Nanobody variants against a plasmid stabilization system protein

The target is a plasmid stabilization system protein from Euryarchaeota: MTWEIILTPGAERDLKNLPKADGKRIVDELTGLANEPYPRSCVKKLKGHKSMPLYSYRVGQYRIIMTIEDNVMVLFIIEIGGRGKIYRKY

The starting nanobody, numbered sequentially along its chain, is: EVQLVESGGGVVQPGRSLRLSCAASGFSISSYGMHWVRQAPGKGLEWIGYINTAGLTFYNPSLKSLVTISRDDSTNTLYLQMNSLRAEDTAIYYCAKHAEPNPTIIGIFELGYWGKGTLVTVSS

All structures and binding outcomes here are computed predictions, and none comes from an experiment.

The first variant carries F109L in CDR3. The nanobody's Phe109 lies against Glu12, Arg13 and Lys16 on a target helix, and its backbone hydrogen-bonds to Glu12. Predicted affinity increases, and this variant becomes the reference, the design on which further mutations are made and judged. Leucine keeps the hydrogen bond and packs against Pro9 and Glu12, so it may fit this end of the helix better than the ring does.

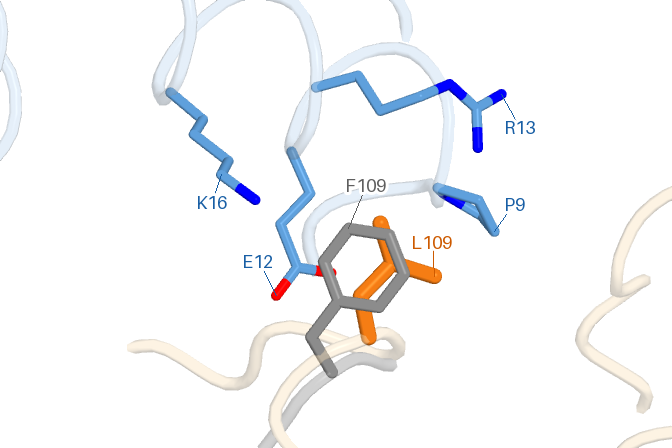
F109L, with the old side chain gray, the new one orange, and target residues Pro9, Glu12, Arg13 and Lys16 blue. Here and below, any dashes link polar atoms that lie close in one sampled model; only those that persist from model to model count as bonds in the text.

L109H puts histidine where that leucine meets the target's Pro9 and Glu12. The variant ranks far lower. The complex is not modelled with any confidence, so there are no reliable contacts from which to explain the drop.

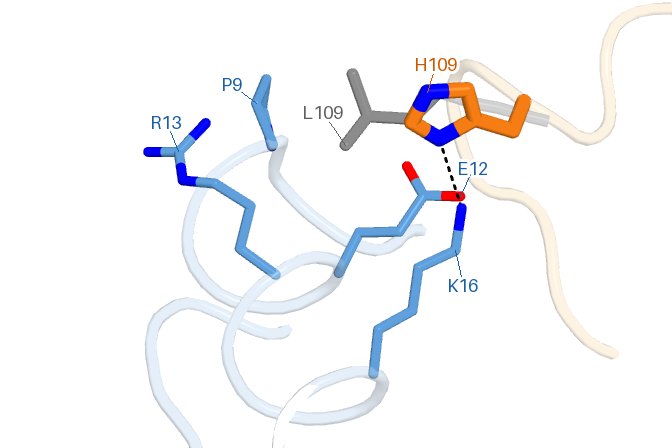
L109H beside target residues Pro9, Glu12, Arg13 and Lys16.

I108H changes the neighbouring isoleucine, which touches the target's Ile6 and Pro9 and bonds to Glu12 through its backbone. Computed binding goes down sharply. Again no trustworthy binding mode emerges, though a polar ring would plausibly be a poor partner for those nonpolar side chains.

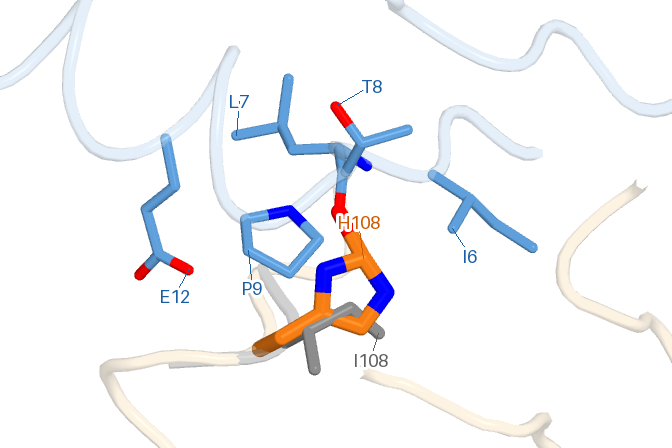
I108H with target residues Ile6, Leu7, Thr8, Pro9 and Glu12.

In CDR2, Y50H replaces a tyrosine that hydrogen-bonds to Glu4 and rests on Ile6, both in a target strand. This variant comes out far ahead in the prediction and becomes the reference. His50 keeps the Ile6 contact but lacks the bond to Glu4. The contacts do not explain so large a gain; perhaps the smaller ring is easier to accommodate.

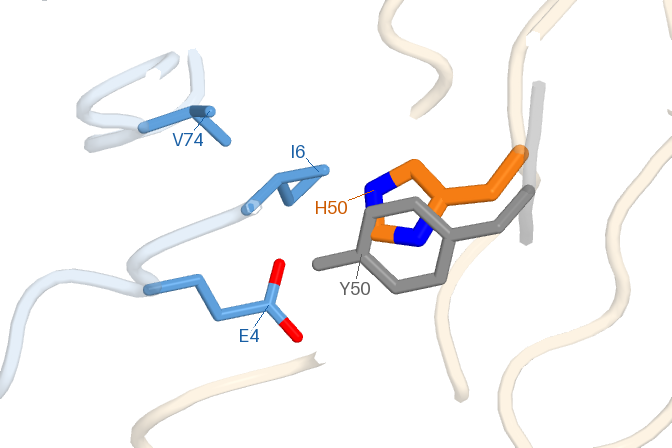
Y50H near target residues Glu4, Ile6 and Val74.

L109N swaps the leucine lying on the target's Pro9 and Glu12 for a polar residue of similar size. The result is inferior by the score. Asn109 adds a hydrogen bond to Glu12, and the nanobody's His50 gains one to Glu4. However, position 109 leaves Pro9, and neighbouring Ile108 loses its contact with target Ile6 and a backbone bond to Leu7. The new bonds apparently do not repay these losses.

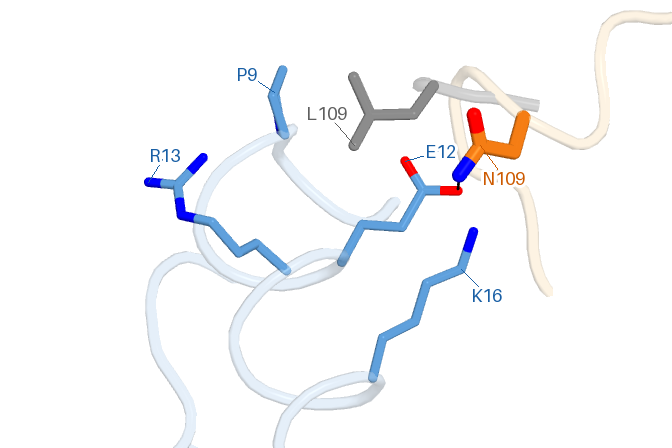
L109N beside target residues Pro9, Glu12, Arg13 and Lys16.

I105L moves the branch point of a CDR3 side chain that sits against the target's Ile5 and Leu7. Predicted affinity decreases. Leucine reaches the same residues, so the cause may be a finer matter of shape, or isoleucine's greater preference for an extended backbone.

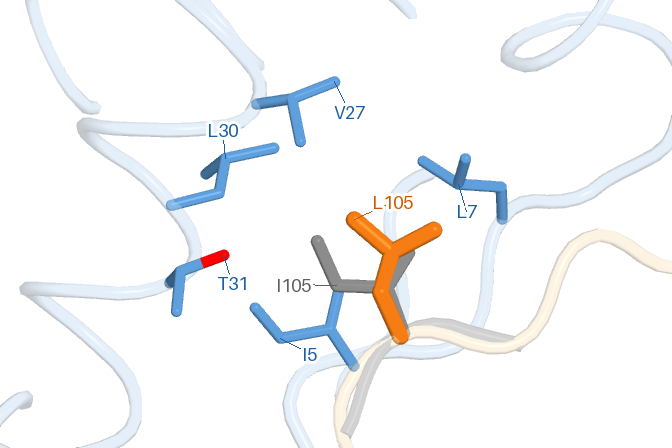
I105L among target residues Ile5, Leu7, Val27, Leu30 and Thr31.

F58W enlarges the CDR2 ring that spans the target's Ile6, Glu69, Val72, Val74 and Phe76. The variant falls far behind in the prediction. Tryptophan loses Phe76 while retaining the rest, which suggests that the bulkier ring cannot settle as well into this mostly hydrophobic patch.

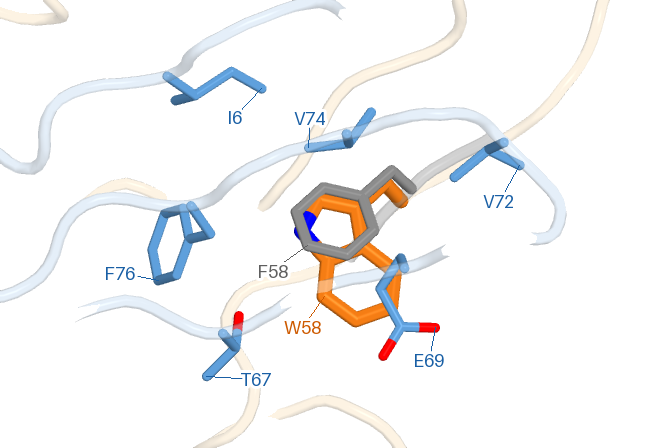
F58W with target residues Ile6, Thr67, Glu69, Val72, Val74 and Phe76.

I105V trims a carbon from the isoleucine that contacts the target's Ile5 and Leu7. It ranks lower. Valine still touches both and shares isoleucine's beta branching, so branching alone seems insufficient, and volume probably matters too.

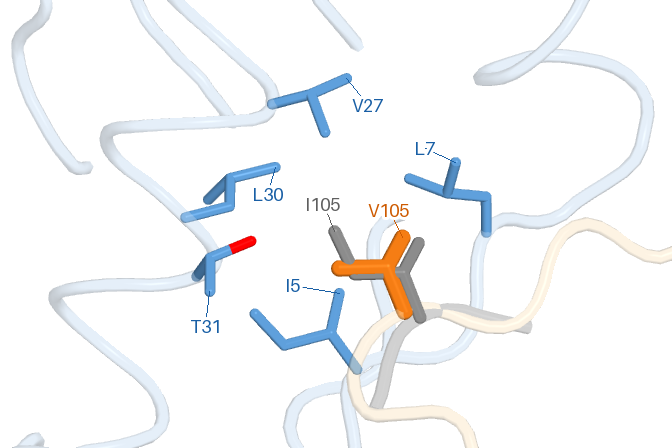
I105V among target residues Ile5, Leu7, Val27, Leu30 and Thr31.

With F58T, a small polar residue replaces the ring covering the target's Ile6, Glu69, Val72, Val74 and Phe76. Computed binding goes down. Threonine reaches only the valines, and although the nanobody's His50 gains a hydrogen bond to target Glu4, the lost hydrophobic coverage likely outweighs it.

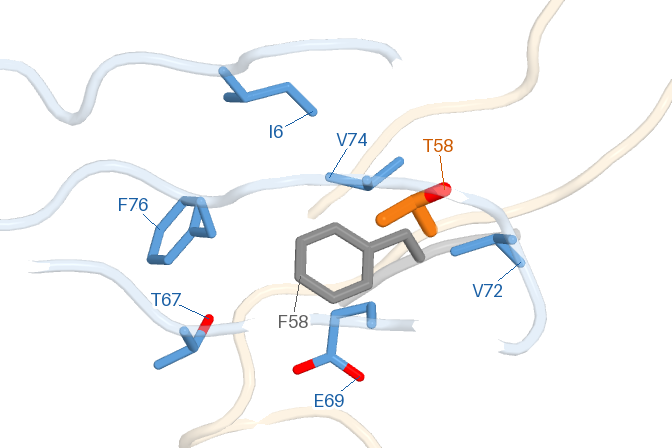
F58T with target residues Ile6, Thr67, Glu69, Val72, Val74 and Phe76.

G107F adds an aromatic side chain in CDR3, where glycine only grazes the target's Leu7 and Glu12. The variant is superior by the score and becomes the reference, carrying F109L and Y50H with it. Phe107 packs against Leu7, Glu12 and Leu15, probably filling vacant space between the target's strand and helix. That appears to be worth some loss at Leu7, which gives up its contact with the nanobody's Ile105 and its backbone bond to Ile108.

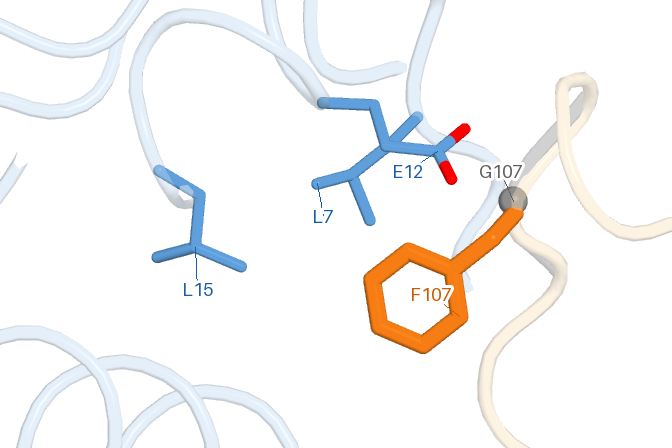
G107F beside target residues Leu7, Glu12 and Leu15.

I105A cuts back an isoleucine whose packing is now confined to the target's Ile5. Predicted affinity decreases. Alanine hardly reaches Ile5, so the larger side chain seems to remain useful even with Phe107 in place.

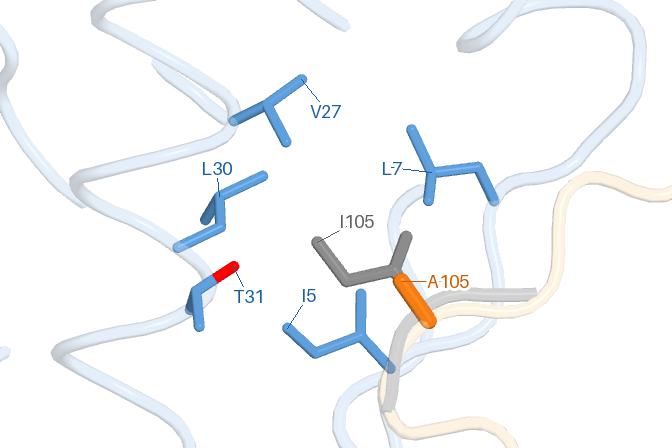
I105A among target residues Ile5, Leu7, Val27, Leu30 and Thr31.

L109H is now made in the reference containing Phe107, where leucine still meets the target's Pro9 and Glu12. The variant ranks about level, and leucine is retained. Histidine preserves those contacts and adds a hydrogen bond to Glu12, while the nanobody's Glu110 no longer sits close to that like charge. Elsewhere, target Ile6 trades contact with Ile108 for His50, and target Glu4 gains contact with Ile106. The contrast with the earlier L109H suggests that Y50H, G107F or both make the interface more tolerant of it.

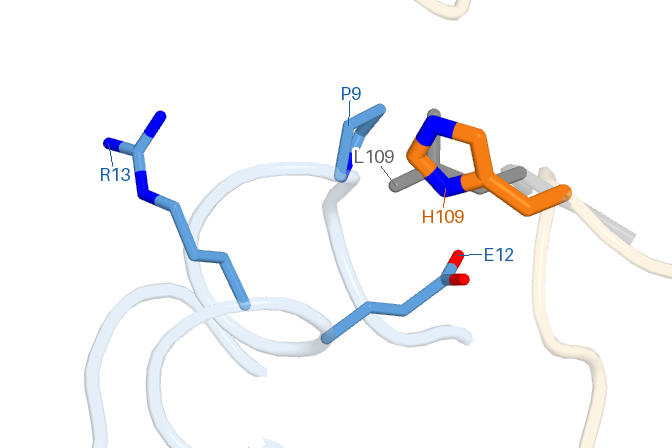
L109H beside target residues Pro9, Glu12 and Arg13.

L109G removes altogether the side chain resting on the target's Pro9 and Glu12. Computed binding goes down steeply. Only the backbone bond to Glu12 survives at this position, so lost packing, perhaps with a more flexible loop, is the likely cost.

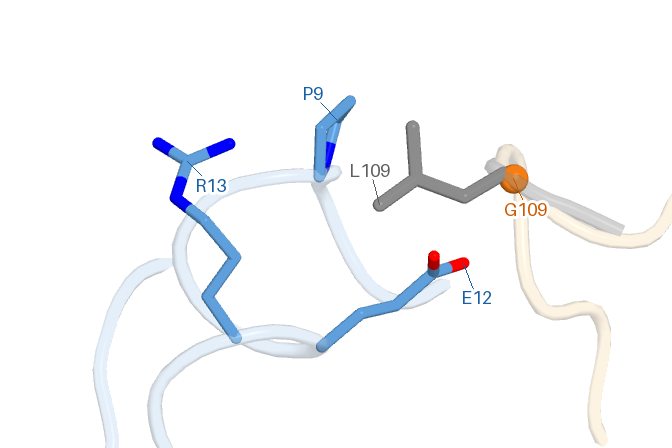
L109G beside target residues Pro9, Glu12 and Arg13.

F58M substitutes a flexible hydrophobic chain for the ring on the target's Ile6, Glu69, Val72, Val74 and Phe76. It comes out behind in the prediction. Methionine misses Ile6 but holds the others. Each replacement tried here leaves part of the patch uncovered, which suggests that phenylalanine has the size and shape to span it.

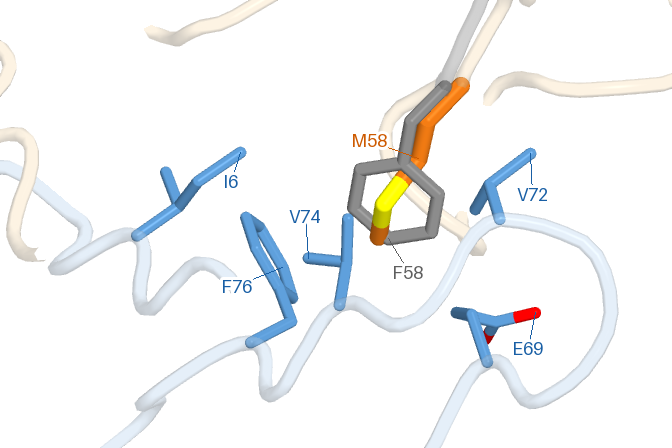
F58M with target residues Ile6, Glu69, Val72, Val74 and Phe76.

L109V shortens the side chain facing the target's Pro9 and Glu12. This variant is inferior by the score. Valine keeps the same partners, and the nanobody even gains contacts, from His50 and Ile106 to target Glu4 and from Ile105 to Thr31. These do not account for the decline, though valine may fit the helix less snugly.

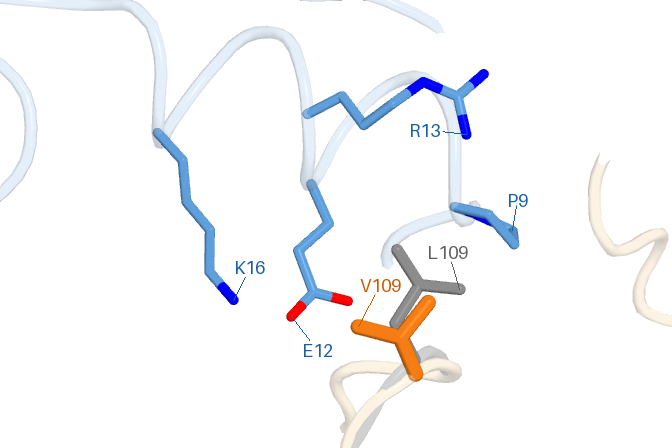
L109V beside target residues Pro9, Glu12, Arg13 and Lys16.

I106V alters a CDR3 residue that leans on the target's Ile6 and pairs backbone to backbone with Ile5 and Leu7. Predicted affinity is essentially unchanged, and the reference keeps isoleucine. Valine maintains all of this and also touches Glu4. The position probably contributes largely through its main chain, which either residue can hold extended.

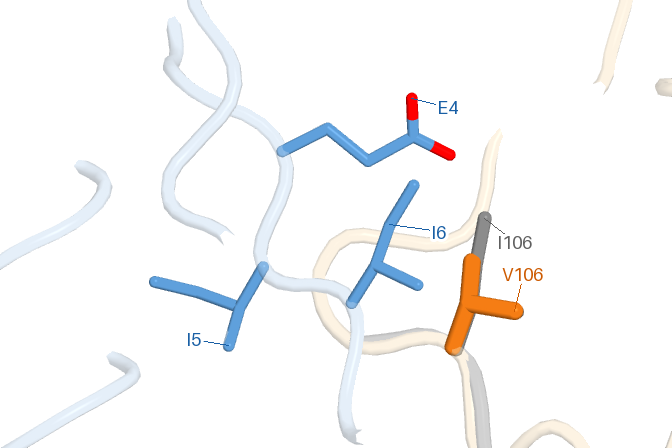
I106V alongside target residues Glu4, Ile5 and Ile6.

I108V shortens the isoleucine that contacts the target's Ile6 and Pro9 and makes a backbone bond to Glu12. The prediction puts it about even with the reference, and it is not carried forward. Valine keeps Pro9 and loses the other interactions, but gains a backbone bond to Leu7, while the nanobody's Ile106 picks up target Glu4. The gains and losses plausibly cancel.

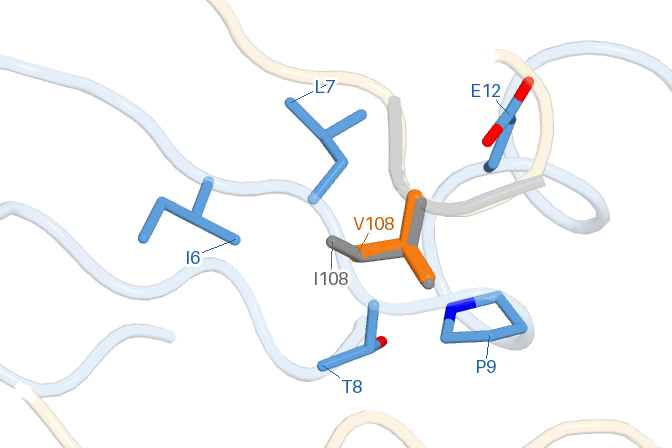
I108V with target residues Ile6, Leu7, Thr8, Pro9 and Glu12.

I108F puts an aromatic ring in place of the same isoleucine, against the target's Ile6 and Pro9. The variant ranks far lower. Phe108 retains Pro9 and the backbone bond to Glu12 but loses Ile6, which the nanobody's His50 now touches. Since valine loses Ile6 without a net penalty, the ring's bulk or shape is the likelier problem.

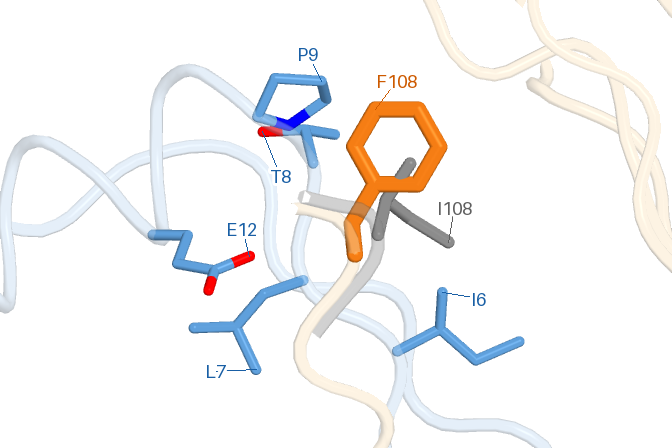
I108F with target residues Ile6, Leu7, Thr8, Pro9 and Glu12.

The best design overall combines Y50H, G107F and F109L, ranks far higher than the start, and has a confidently predicted interface. Its sequence is: EVQLVESGGGVVQPGRSLRLSCAASGFSISSYGMHWVRQAPGKGLEWIGHINTAGLTFYNPSLKSLVTISRDDSTNTLYLQMNSLRAEDTAIYYCAKHAEPNPTIIFILELGYWGKGTLVTVSS

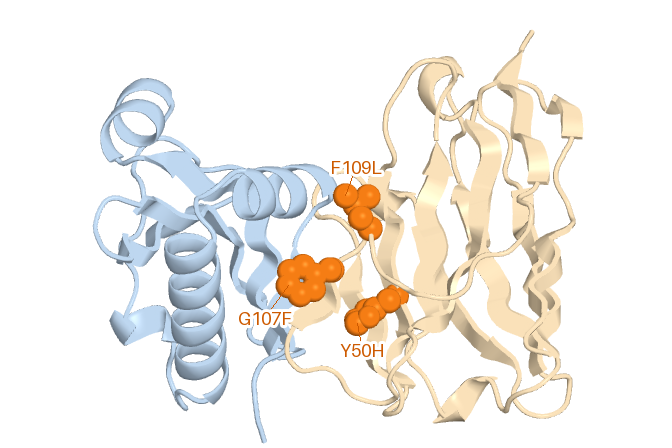
The whole final complex, with the target pale blue, the nanobody pale orange, and the side chains of His50, Phe107 and Leu109 as orange spheres.

The predictions favor a binder whose CDR3 runs along the target's strand, with the backbone of Thr104 bonded to Ile5 and that of Ile106 to Ile5 and Leu7. Closely fitted hydrophobic side chains suit this loop: isoleucine at 105, isoleucine or valine at 106 and 108, phenylalanine at 107 reaching target Leu7 and Leu15, and leucine at 109 against target Pro9 and Glu12. Histidine matches that leucine only in the background containing His50 and Phe107.

Outside CDR3, the predictions prefer histidine to tyrosine at 50, and phenylalanine at 58 over the target's Ile6, Val72, Val74 and Phe76. Framework residues Trp47 and Pro61 add packing on Phe76, and the nanobody's Lys64 and Glu110 form salt bridges with target Glu69 and Lys16, respectively, although no variant tests these positions. The changes to avoid are tryptophan, threonine or methionine at 58, a smaller or differently branched residue at 105, histidine or phenylalanine at 108, and glycine, valine or asparagine at 109. On this surface, computed binding seems to depend more on well-fitted nonpolar packing than on extra side-chain hydrogen bonds.